The starting design is an antibody Fv, modelled lying across a helix, the loop that follows it and nearby strands of its target, a RelE/ParE family toxin from a type II toxin-antitoxin system of an unclassified Flavobacterium. Every structure and binding verdict here comes from computation, not measurement.

Target: MIADKVAETIFNSTEILKTQPEIFKLDTQKVNNDGSFRIYYVYDYSISYRITDNSIQILRVRHNARKSKKLPWKT

Starting design: VH: EVQLQQSGGELAKPGASVKMSCKSSGYTSTYETLHWAKQAAGAGLEWIGYINPQSGRTAYNAAFKGKATLAADKSSSTAYMAAAALTSEDSAVYYCARFDDDGLLYWGQGTTLTVSS VL: DVLMTQAPLTLPVSLGDQASISCRSSQANKNPVLRQLIEWYLQKPGQSPALLIYKVSNRASGVPDRFSGSGSGTDFTLKISRVEAEDLGVYYCFQLMQLPNTFGGGTKLEIK

Co-folded model of the target and the binder:
């Protein structure tokens, strides 16, 4: 199924983080990012992760047809 | 602006060891990697490996494992590459380069190593 | 290891010509994110290399729009629409898809 293919591709994309966790960009939506919070995209999914001293933490896999915005609307 | 300043040229005899440095100035991000490359005279670039200066984590091209050793000193913002058991085949310019999100954006000026008998 | 093969080895041009440099990887990466980790560098005479293109087709900051990158699978191309004297030097492709990261053998762009 297409959904199973997408999930497999996302999972396989995390293999590079075992050896080159710094390869992807800083997550600019993360306030006070010390350089450890990173994000990349596979298809229309974003994968957010954190580099720690001992591990790579996958924080979120989110379907997103467009980039997140900060929208502080008050009506 | 980030700048990488490499140590001066080295002249060595076969069998000796050398240690060259790469000092960062300007803005320095944590969790960025510093890469090293070799360029022999008239030849192309060869990737040696990288070090994460914050964690000390390294990765090496197998061709340089046992030849090159990467280290970093966070307090002085300086990275080092040591090379042992030198031969004339180690004669080259050695570059350090800092990985930014987009690639190896900042390069040192190169350190020339000459190994002569 | 992923071998990056460039062609031609030497590319003689006249100023104002279009130039095209190819780079081929010895294996494809099936993951769409990882297969995009292809870069181009220019090393001008007597200088350190400088980043031109990242992720196949994105120009680094300050790189003129006469430089363009393209490609997919195993085949990648750098084009210069109108060669200027400052463009002369050796061009390298570079892959970050897996360790060891590897450079292509280089293409020397020179005046004929």
């Amino acid at each position: 199924m297409i959904a199973d293919k997408v999930a497999e591709t996302i999972f396989n994309s995390t293999e590079i983080l075992k050896t080159q966790p710094e390869i992807f960009k800083l997550d600019t939506q993360k306030v006070n990012n010390d350089g450890s919070f990173r994000i990349y995209y596979v298809y229309d999914y974003s994968i957010s992760y954190r580099i720690t001293d001992n591990s790579i933490q996958i924080l979120r896999v989110r379907h997103n047809a467009r980039k997140s915005k900060k929208l502080p609307w008050k009506t | 602006e980030v700048q990488l300043q490499q140590s001066g040229g080295e002249l060595a005899k076969p069998g000796a060891s050398v240690k060259m440095s790469c000092k960062s100035s300007g803005y320095t991000s944590t969790y960025e990697t510093l890469h090293w490359a070799k360029q022999a005279a008239g030849a192309g670039l060869e990737w040696i490996g990288y070090i994460n200066p914050q964690s000390g984590r390294t990765a090496y091209n197998a061709a340089f494992k046992g030849k090159a050793t990467l280290a970093a000193d966070k307090s002085s913002s300086t990275a080092y590459m040591a090379a042992a058991a030198l031969t004339s085949e180690d004669s080259a310019v050695y570059y350090c380069a800092r990985f930014d999100d987009d690639g190896l954006l900042y390069w040192g000026q190169g350190t020339t190593l000459t190994v002569s008998s | 290891d992923v071998l990056m093969t460039q062609a031609p080895l030497t590319l003689p041009v006249s100023l104002g010509d279009q130039a095209s440099i190819s780079c081929r990887s010895s294996q494809a990466n099936k993951n769409p994110v990882l297969r995009q980790l292809i870069e181009w560098y220019l090393q001008k005479p007597g200088q350190s290399p400088a980043l031109l293109i990242y992720k196949v087709s994105n120009r680094a900051s300050g790189v003129p729009d006469r430089f363009s990158g393209s490609g997919s699978g195993t085949d990648f191309t750098l084009k210069i629409s109108r060669v200027e004297a400052e463009d002369l030097g050796v061009y390298y492709c570079f892959q970050l898809m897996q360790l060891p990261n590897t450079f292509g053998g280089g293409t020397k762009l020179e005046i004929k």

Residues are numbered sequentially along each chain. The light-chain CDR-L1 loop covers the target's helix at Thr9, Ser13 and Ile16 and reaches its Phe24, Tyr40 and Val42. CDR-L3 gathers around target Thr19, Gln20 and Ile23. The heavy-chain loops meet target Thr19, Pro21, Glu22, Ile23 and Lys25, extending to Asp34, Gly35 and Arg38. This design is the current lead until a variant is predicted to beat it.

Problem: In round 1, is the light-chain Leu96His variant predicted to out-bind the current lead?

Solution: No, it falls short. Leu96, in CDR-L3, rests against target Ile23 and hydrogen-bonds to Gln20 through its backbone. The histidine variant has no reliable pose, so its contacts are unknown, but a polar ring plausibly suits Ile23 less well than leucine does.

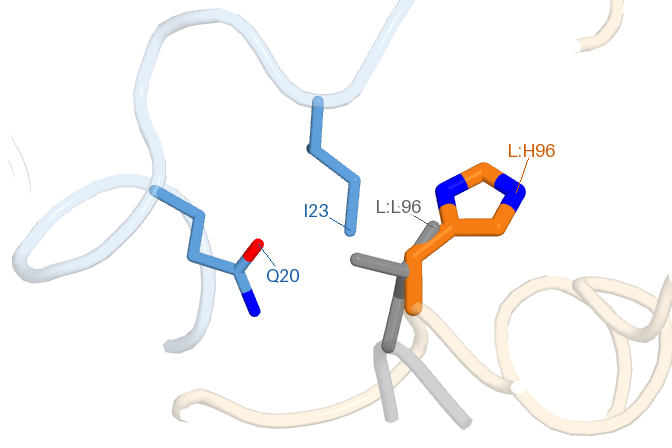
Light-chain Leu96His beside target Gln20 and Ile23, with the old side chain gray, the new one orange and target residues blue. The close-ups each come from a single predicted structure, whose polar contacts are dashed; the text counts only contacts that most of the models share.

Problem: For round 2, classify the predicted effect of light-chain Leu34Ile as affinity-enhancing, affinity-reducing or neutral.

Solution: Affinity-enhancing, by prediction, and it becomes the current lead. Both side chains at this CDR-L1 position lean on Ile16 of the target helix. Isoleucine branches closer to the backbone and may fit more snugly, though the contacts do not explain the gain. Elsewhere, heavy-chain Asp102 loses its salt bridge to target Lys25.

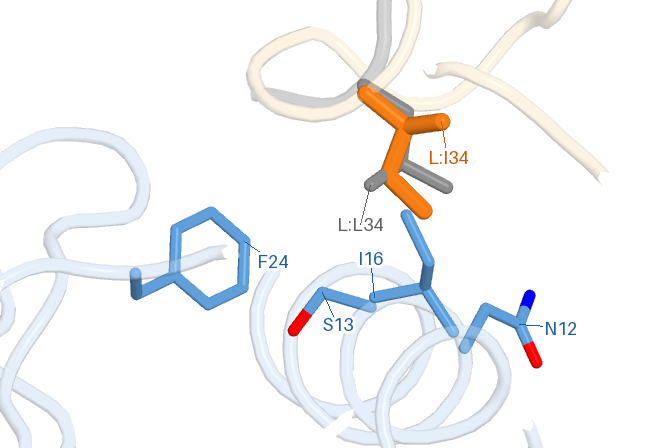
Light-chain Leu34Ile near target Asn12, Ser13, Ile16 and Phe24.

Problem: Does round 3's light-chain Arg35Gln improve predicted binding?

Solution: No; predicted binding is about the same, and the mutation is set aside. Neither residue at this CDR-L1 position keeps steady contact with the target, which probably explains why removing the charge matters little.

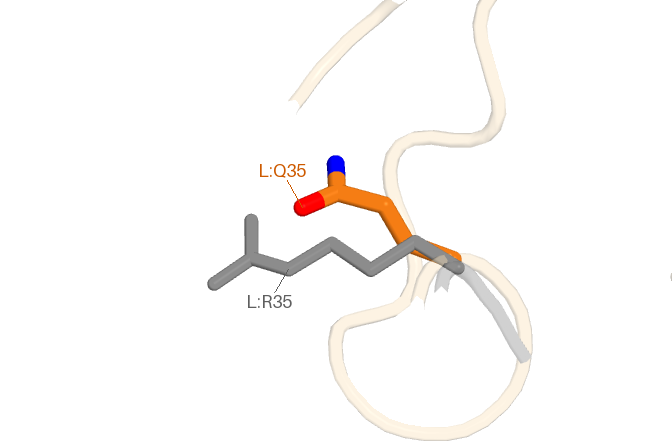
Light-chain Arg35Gln, with no target residue near enough to draw.

Problem: Can the light-chain Leu37Asp/Asn101Glu variant of round 4 out-bind the current lead in the model?

Solution: No, it falls far short. Leu37 in CDR-L1 grazes target Ile16 and Ile23, while Asn101 in CDR-L3 hydrogen-bonds to Gln20. The variant has no dependable pose. Placing acids near this hydrophobic patch may be costly, but the two mutations cannot be judged separately.

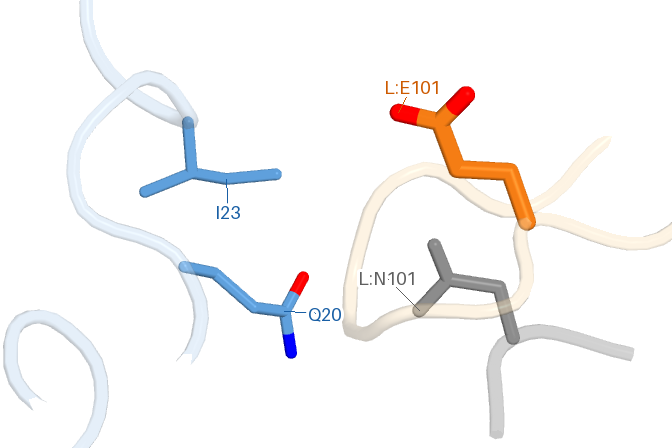
Light-chain Asn101Glu near target Gln20 and Ile23.

Problem: Is round 5's light-chain Ile34Leu/Asn101Phe expected to enhance affinity, reduce it or leave it unchanged?

Solution: It is expected to reduce it sharply. The pair restores the earlier leucine opposite target Ile16 and removes the amide that hydrogen-bonds to Gln20. No trustworthy pose emerges, and this round cannot apportion the loss.

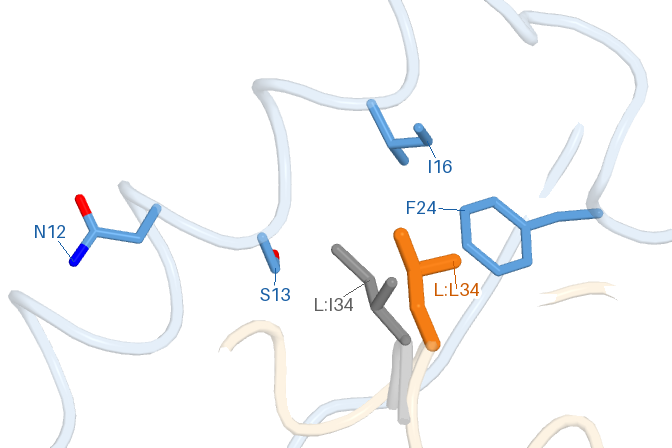
Light-chain Ile34Leu near target Asn12, Ser13, Ile16 and Phe24.

Problem: Does heavy-chain Arg57Asn, in round 6, represent a predicted improvement?

Solution: No, a regression. Arg57 in CDR-H2 hydrogen-bonds to the target's Thr19 backbone, lies against Pro21 and forms a salt bridge with Glu22. Asparagine merely brushes Glu22, apparently lacking the reach and positive charge this site rewards.

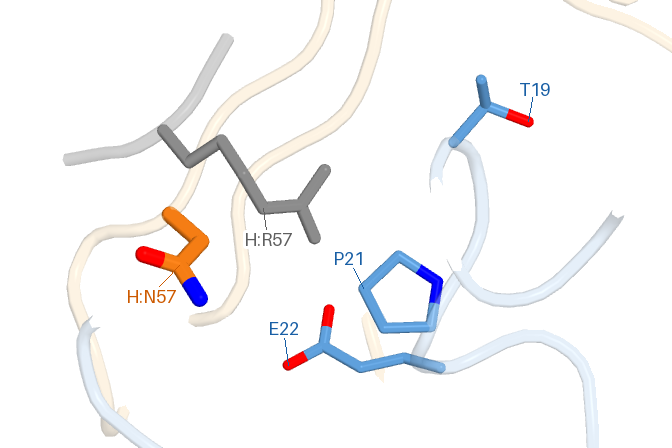
Heavy-chain Arg57Asn near target Thr19, Pro21 and Glu22.

Problem: In round 7, is light-chain Val56Ala/Leu99Ser predicted to out-bind the current lead?

Solution: No, it trails by a wide margin. Position 56 in CDR-L2 has no steady target contact before or after. Leu99 in CDR-L3 covers target Thr19 and Gln20, whereas serine reaches only Gln20.

The pose also shifts. Heavy-chain Tyr31 and Glu32 now touch target Leu26, and heavy-chain Trp47 touches Gln20. Heavy-chain Tyr50 loses its bond to the Thr19 backbone, and light-chain Asn31 lets go of Thr9 and Ser13. Losing leucine's bulk is a plausible cause, though neither mutation is tested alone.

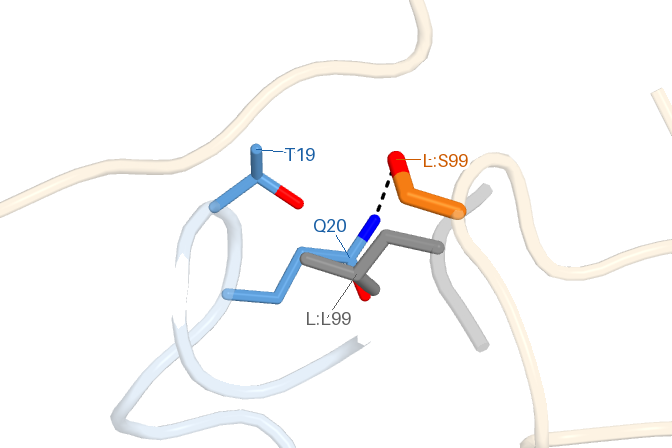
Light-chain Leu99Ser near target Thr19 and Gln20, with the old binder laid onto the new pose.

Problem: Classify the computed effect on affinity of light-chain Leu96Trp, from round 8.

Solution: Strongly affinity-reducing, as computed. Tryptophan keeps the backbone bond to target Gln20 and the contact with Ile23, while heavy-chain Asp101 comes away from Lys25. That hardly explains so large a drop. Together with histidine, it suggests that a compact aliphatic side chain fits here better than a ring.

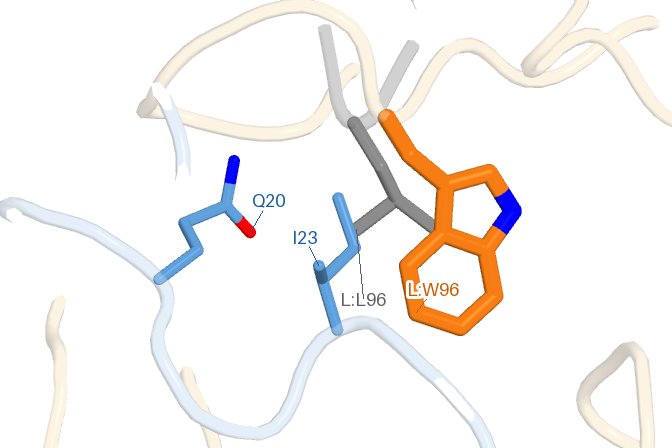
Light-chain Leu96Trp beside target Gln20 and Ile23.

Problem: Does round 9's heavy-chain Glu32Asp improve modelled binding?

Solution: No; modelled binding is neither better nor worse, so the current lead stays. Glu32 in CDR-H1, salt-bridged to target Arg38 at the start, only skims it in the current lead. Aspartate restores the bridge without evident benefit, perhaps because water competes for both charges.

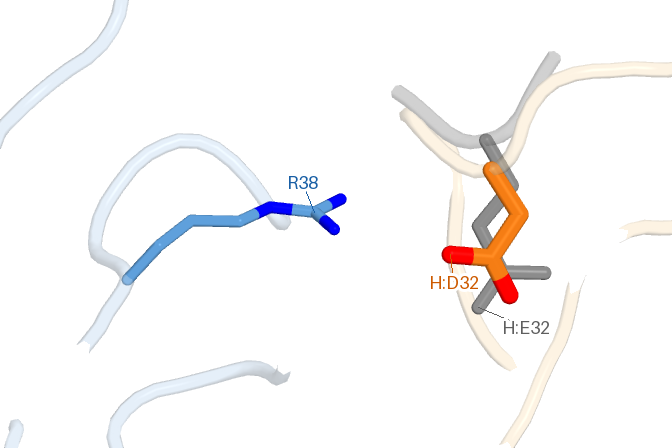
Heavy-chain Glu32Asp beside target Arg38.

Problem: Can heavy-chain Glu32Arg/Gln54Asn, in round 10, out-bind the current lead in the prediction?

Solution: Yes, it can, and both mutations are carried forward. Arg32 puts a positive charge near target Arg38, which would ordinarily repel it. In CDR-H2, Asn54 lightly touches target Asp53, where glutamine had no steady partner. Light-chain Leu37 settles against target Ile23, and heavy-chain Tyr31 loosens from Asp34. The contacts offer no clear explanation, and neither mutation can take sole credit.

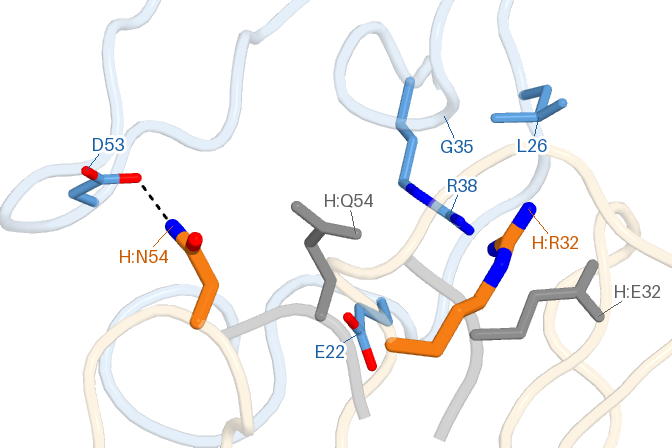
Heavy-chain Glu32Arg/Gln54Asn among target Glu22, Leu26, Gly35, Arg38 and Asp53.

Problem: For round 11, is light-chain Asn31Met predicted to be affinity-enhancing, affinity-reducing or neutral?

Solution: Affinity-reducing, with a large predicted loss. Asn31 in CDR-L1 hydrogen-bonds to the target's Thr9 backbone and touches Ser13. Methionine keeps Ser13 and reaches Ile16 but gives up the bond. Light-chain Ile34 loses target Ile16 and light-chain Val33 loses Phe24, although heavy-chain Asn52 gains packing against Glu22. The small amide seems to position the loop for its neighbours.

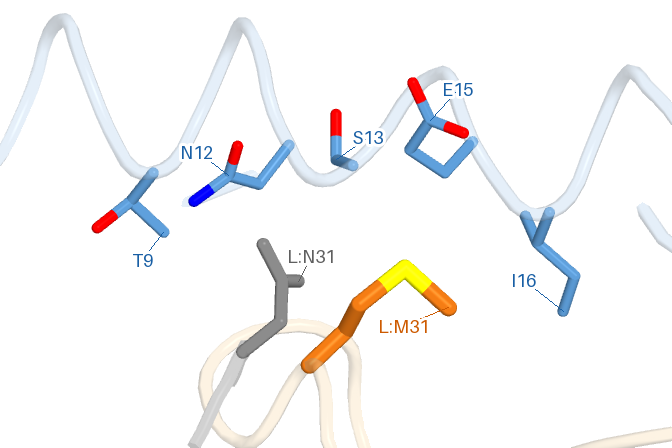
Light-chain Asn31Met near target Thr9, Asn12, Ser13, Glu15 and Ile16.

Problem: Is heavy-chain Tyr50Phe, in round 12, an improvement in predicted binding?

Solution: No, a step backward. The hydroxyl of Tyr50 in CDR-H2 hydrogen-bonds to the target's Thr19 backbone, whereas phenylalanine can only rest against that residue. Heavy-chain Arg32 gains a backbone bond to target Glu22, apparently too little to compensate.

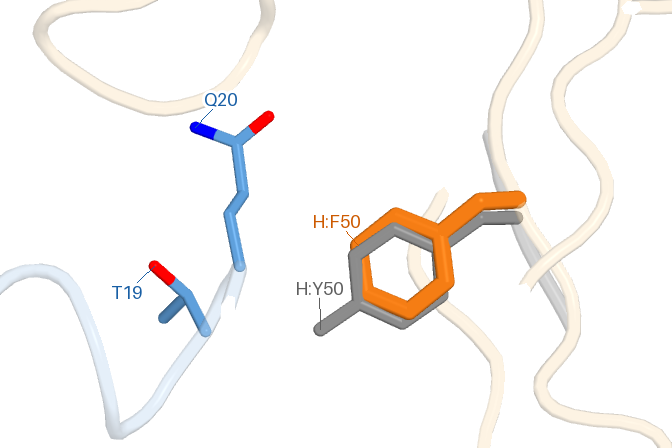
Heavy-chain Tyr50Phe near target Thr19 and Gln20.

Problem: In round 13, is light-chain Val33Ser expected to out-bind the current lead?

Solution: No, it falls well behind. Val33 in CDR-L1 nestles among target Phe24, Tyr40 and Val42. Serine trades that packing for a hydrogen bond to the Tyr41 backbone, and light-chain Pro32 loses contact with target Thr9. The new bond seems a poor substitute for covering a hydrophobic patch.

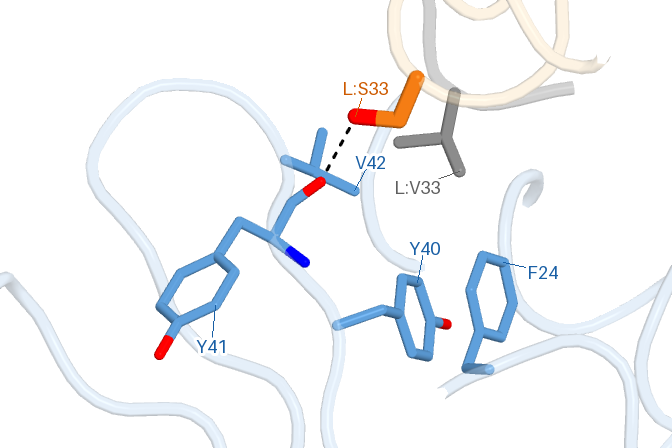
Light-chain Val33Ser among target Phe24, Tyr40, Tyr41 and Val42.

Problem: How does round 14's light-chain Asn101Phe classify in its predicted effect on affinity?

Solution: As strongly affinity-reducing in the model. Phenylalanine lies against target Gln20 without asparagine's hydrogen bond, and light-chain Leu37 loses target Ile23. This mutation from round 5 is therefore harmful by itself. Since the variant containing glutamate also fares poorly, a small neutral amide appears the best partner for Gln20.

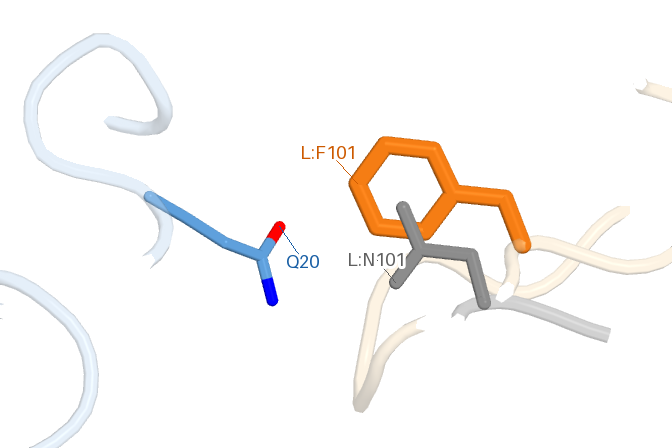
Light-chain Asn101Phe beside target Gln20.

Problem: Does heavy-chain Tyr31Thr, in round 15, represent a gain in computed binding?

Solution: Yes, an improvement, and it joins the current lead. Tyr31 in CDR-H1 has only glancing contact with target Glu22, Asp34 and Asp53. Threonine sits against Gly35, perhaps because a short side chain can tuck in beside a residue that has none.

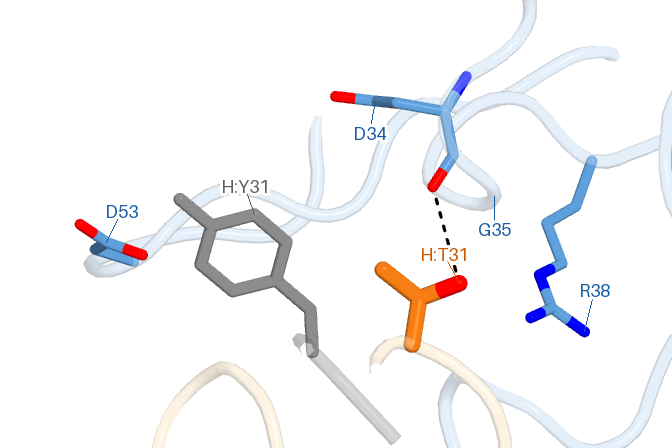
Heavy-chain Tyr31Thr near target Asp34, Gly35, Arg38 and Asp53.

Problem: In round 16, can heavy-chain Arg57Tyr/light-chain Asn31Leu out-bind the current lead in the model?

Solution: No, it falls far short. The pair removes the arginine that engages target Pro21 and Glu22 and the asparagine that holds Thr9 and Ser13. The pose is too uncertain to read. Earlier substitutions hurt at both positions, so either or both may be responsible.

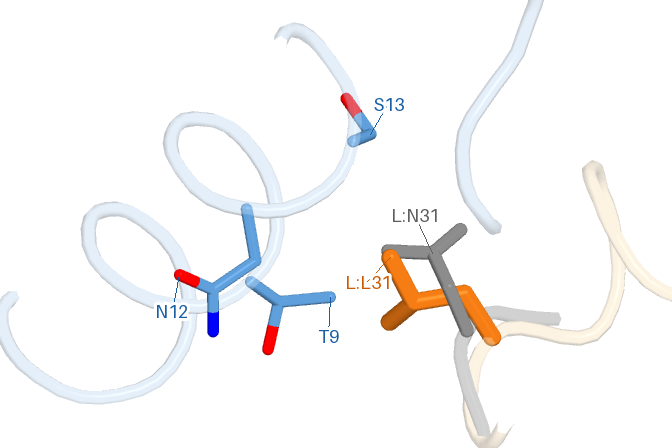
Light-chain Asn31Leu near target Thr9, Asn12 and Ser13.

Problem: Round 17 tries heavy-chain Tyr50Phe on the updated lead; is its predicted effect affinity-enhancing, affinity-reducing or neutral?

Solution: The prediction is again affinity-reducing. Packing on target Thr19 replaces the hydrogen bond to its backbone. Heavy-chain Thr33 switches from packing to hydrogen bonding with target Glu22, and heavy-chain Asn54 bonds to Asp53. Meanwhile, heavy-chain Thr31 and Arg32 leave target Gly35 and Leu26. The missing hydroxyl is common to both attempts and likely explains the loss.

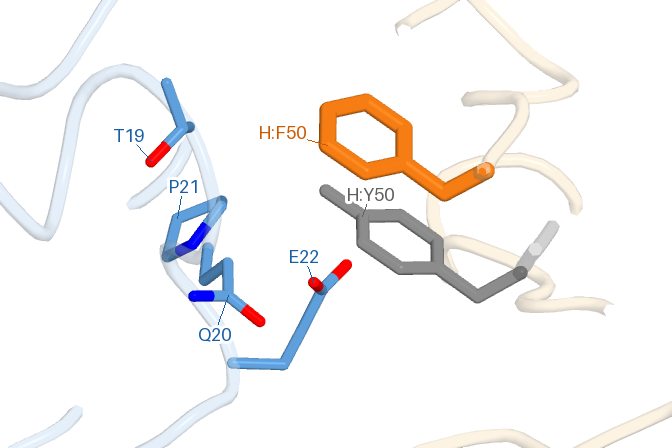
Heavy-chain Tyr50Phe near target Thr19, Gln20, Pro21 and Glu22.

The best design overall comes from round 15 and carries heavy-chain Tyr31Thr/Glu32Arg/Gln54Asn with light-chain Leu34Ile. It is predicted to bind far better than the starting design, with a confidently modelled interface.

Final design: VH: EVQLQQSGGELAKPGASVKMSCKSSGYTSTTRTLHWAKQAAGAGLEWIGYINPNSGRTAYNAAFKGKATLAADKSSSTAYMAAAALTSEDSAVYYCARFDDDGLLYWGQGTTLTVSS VL: DVLMTQAPLTLPVSLGDQASISCRSSQANKNPVIRQLIEWYLQKPGQSPALLIYKVSNRASGVPDRFSGSGSGTDFTLKISRVEAEDLGVYYCFQLMQLPNTFGGGTKLEIK

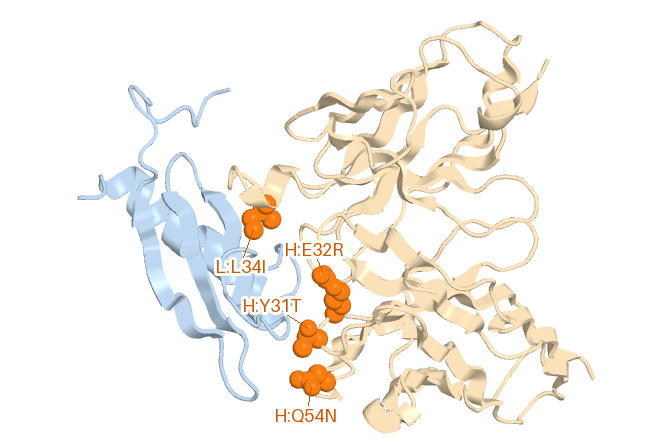
The whole final complex, with the target pale blue, the binder pale orange and side chains that differ from the start as orange spheres.

Against this target, the predictions favor compact aliphatic side chains at the core: light-chain Val33 on target Phe24 and Val42, Ile34 on Ile16, Leu96 on Ile23 and, less certainly, Leu99 on Thr19 and Gln20. Around them they favor well-placed polar groups: light-chain Asn31 for the target's Thr9 backbone, light-chain Asn101 for Gln20, heavy-chain Tyr50 for the Thr19 backbone and heavy-chain Arg57 for Glu22. At the edge, small heavy-chain Thr31 suits target Gly35, and heavy-chain Arg32 with Asn54 is favored as a pair, while salt bridges to target Lys25 and Arg38 appear dispensable.

The predictions argue against rings at light-chain 96, serine at light-chain 33, losing the long positive side chain at heavy-chain 57, and replacing the hydrogen-bonding side chains at light-chain 31, light-chain 101 or heavy-chain 50 with hydrophobic ones.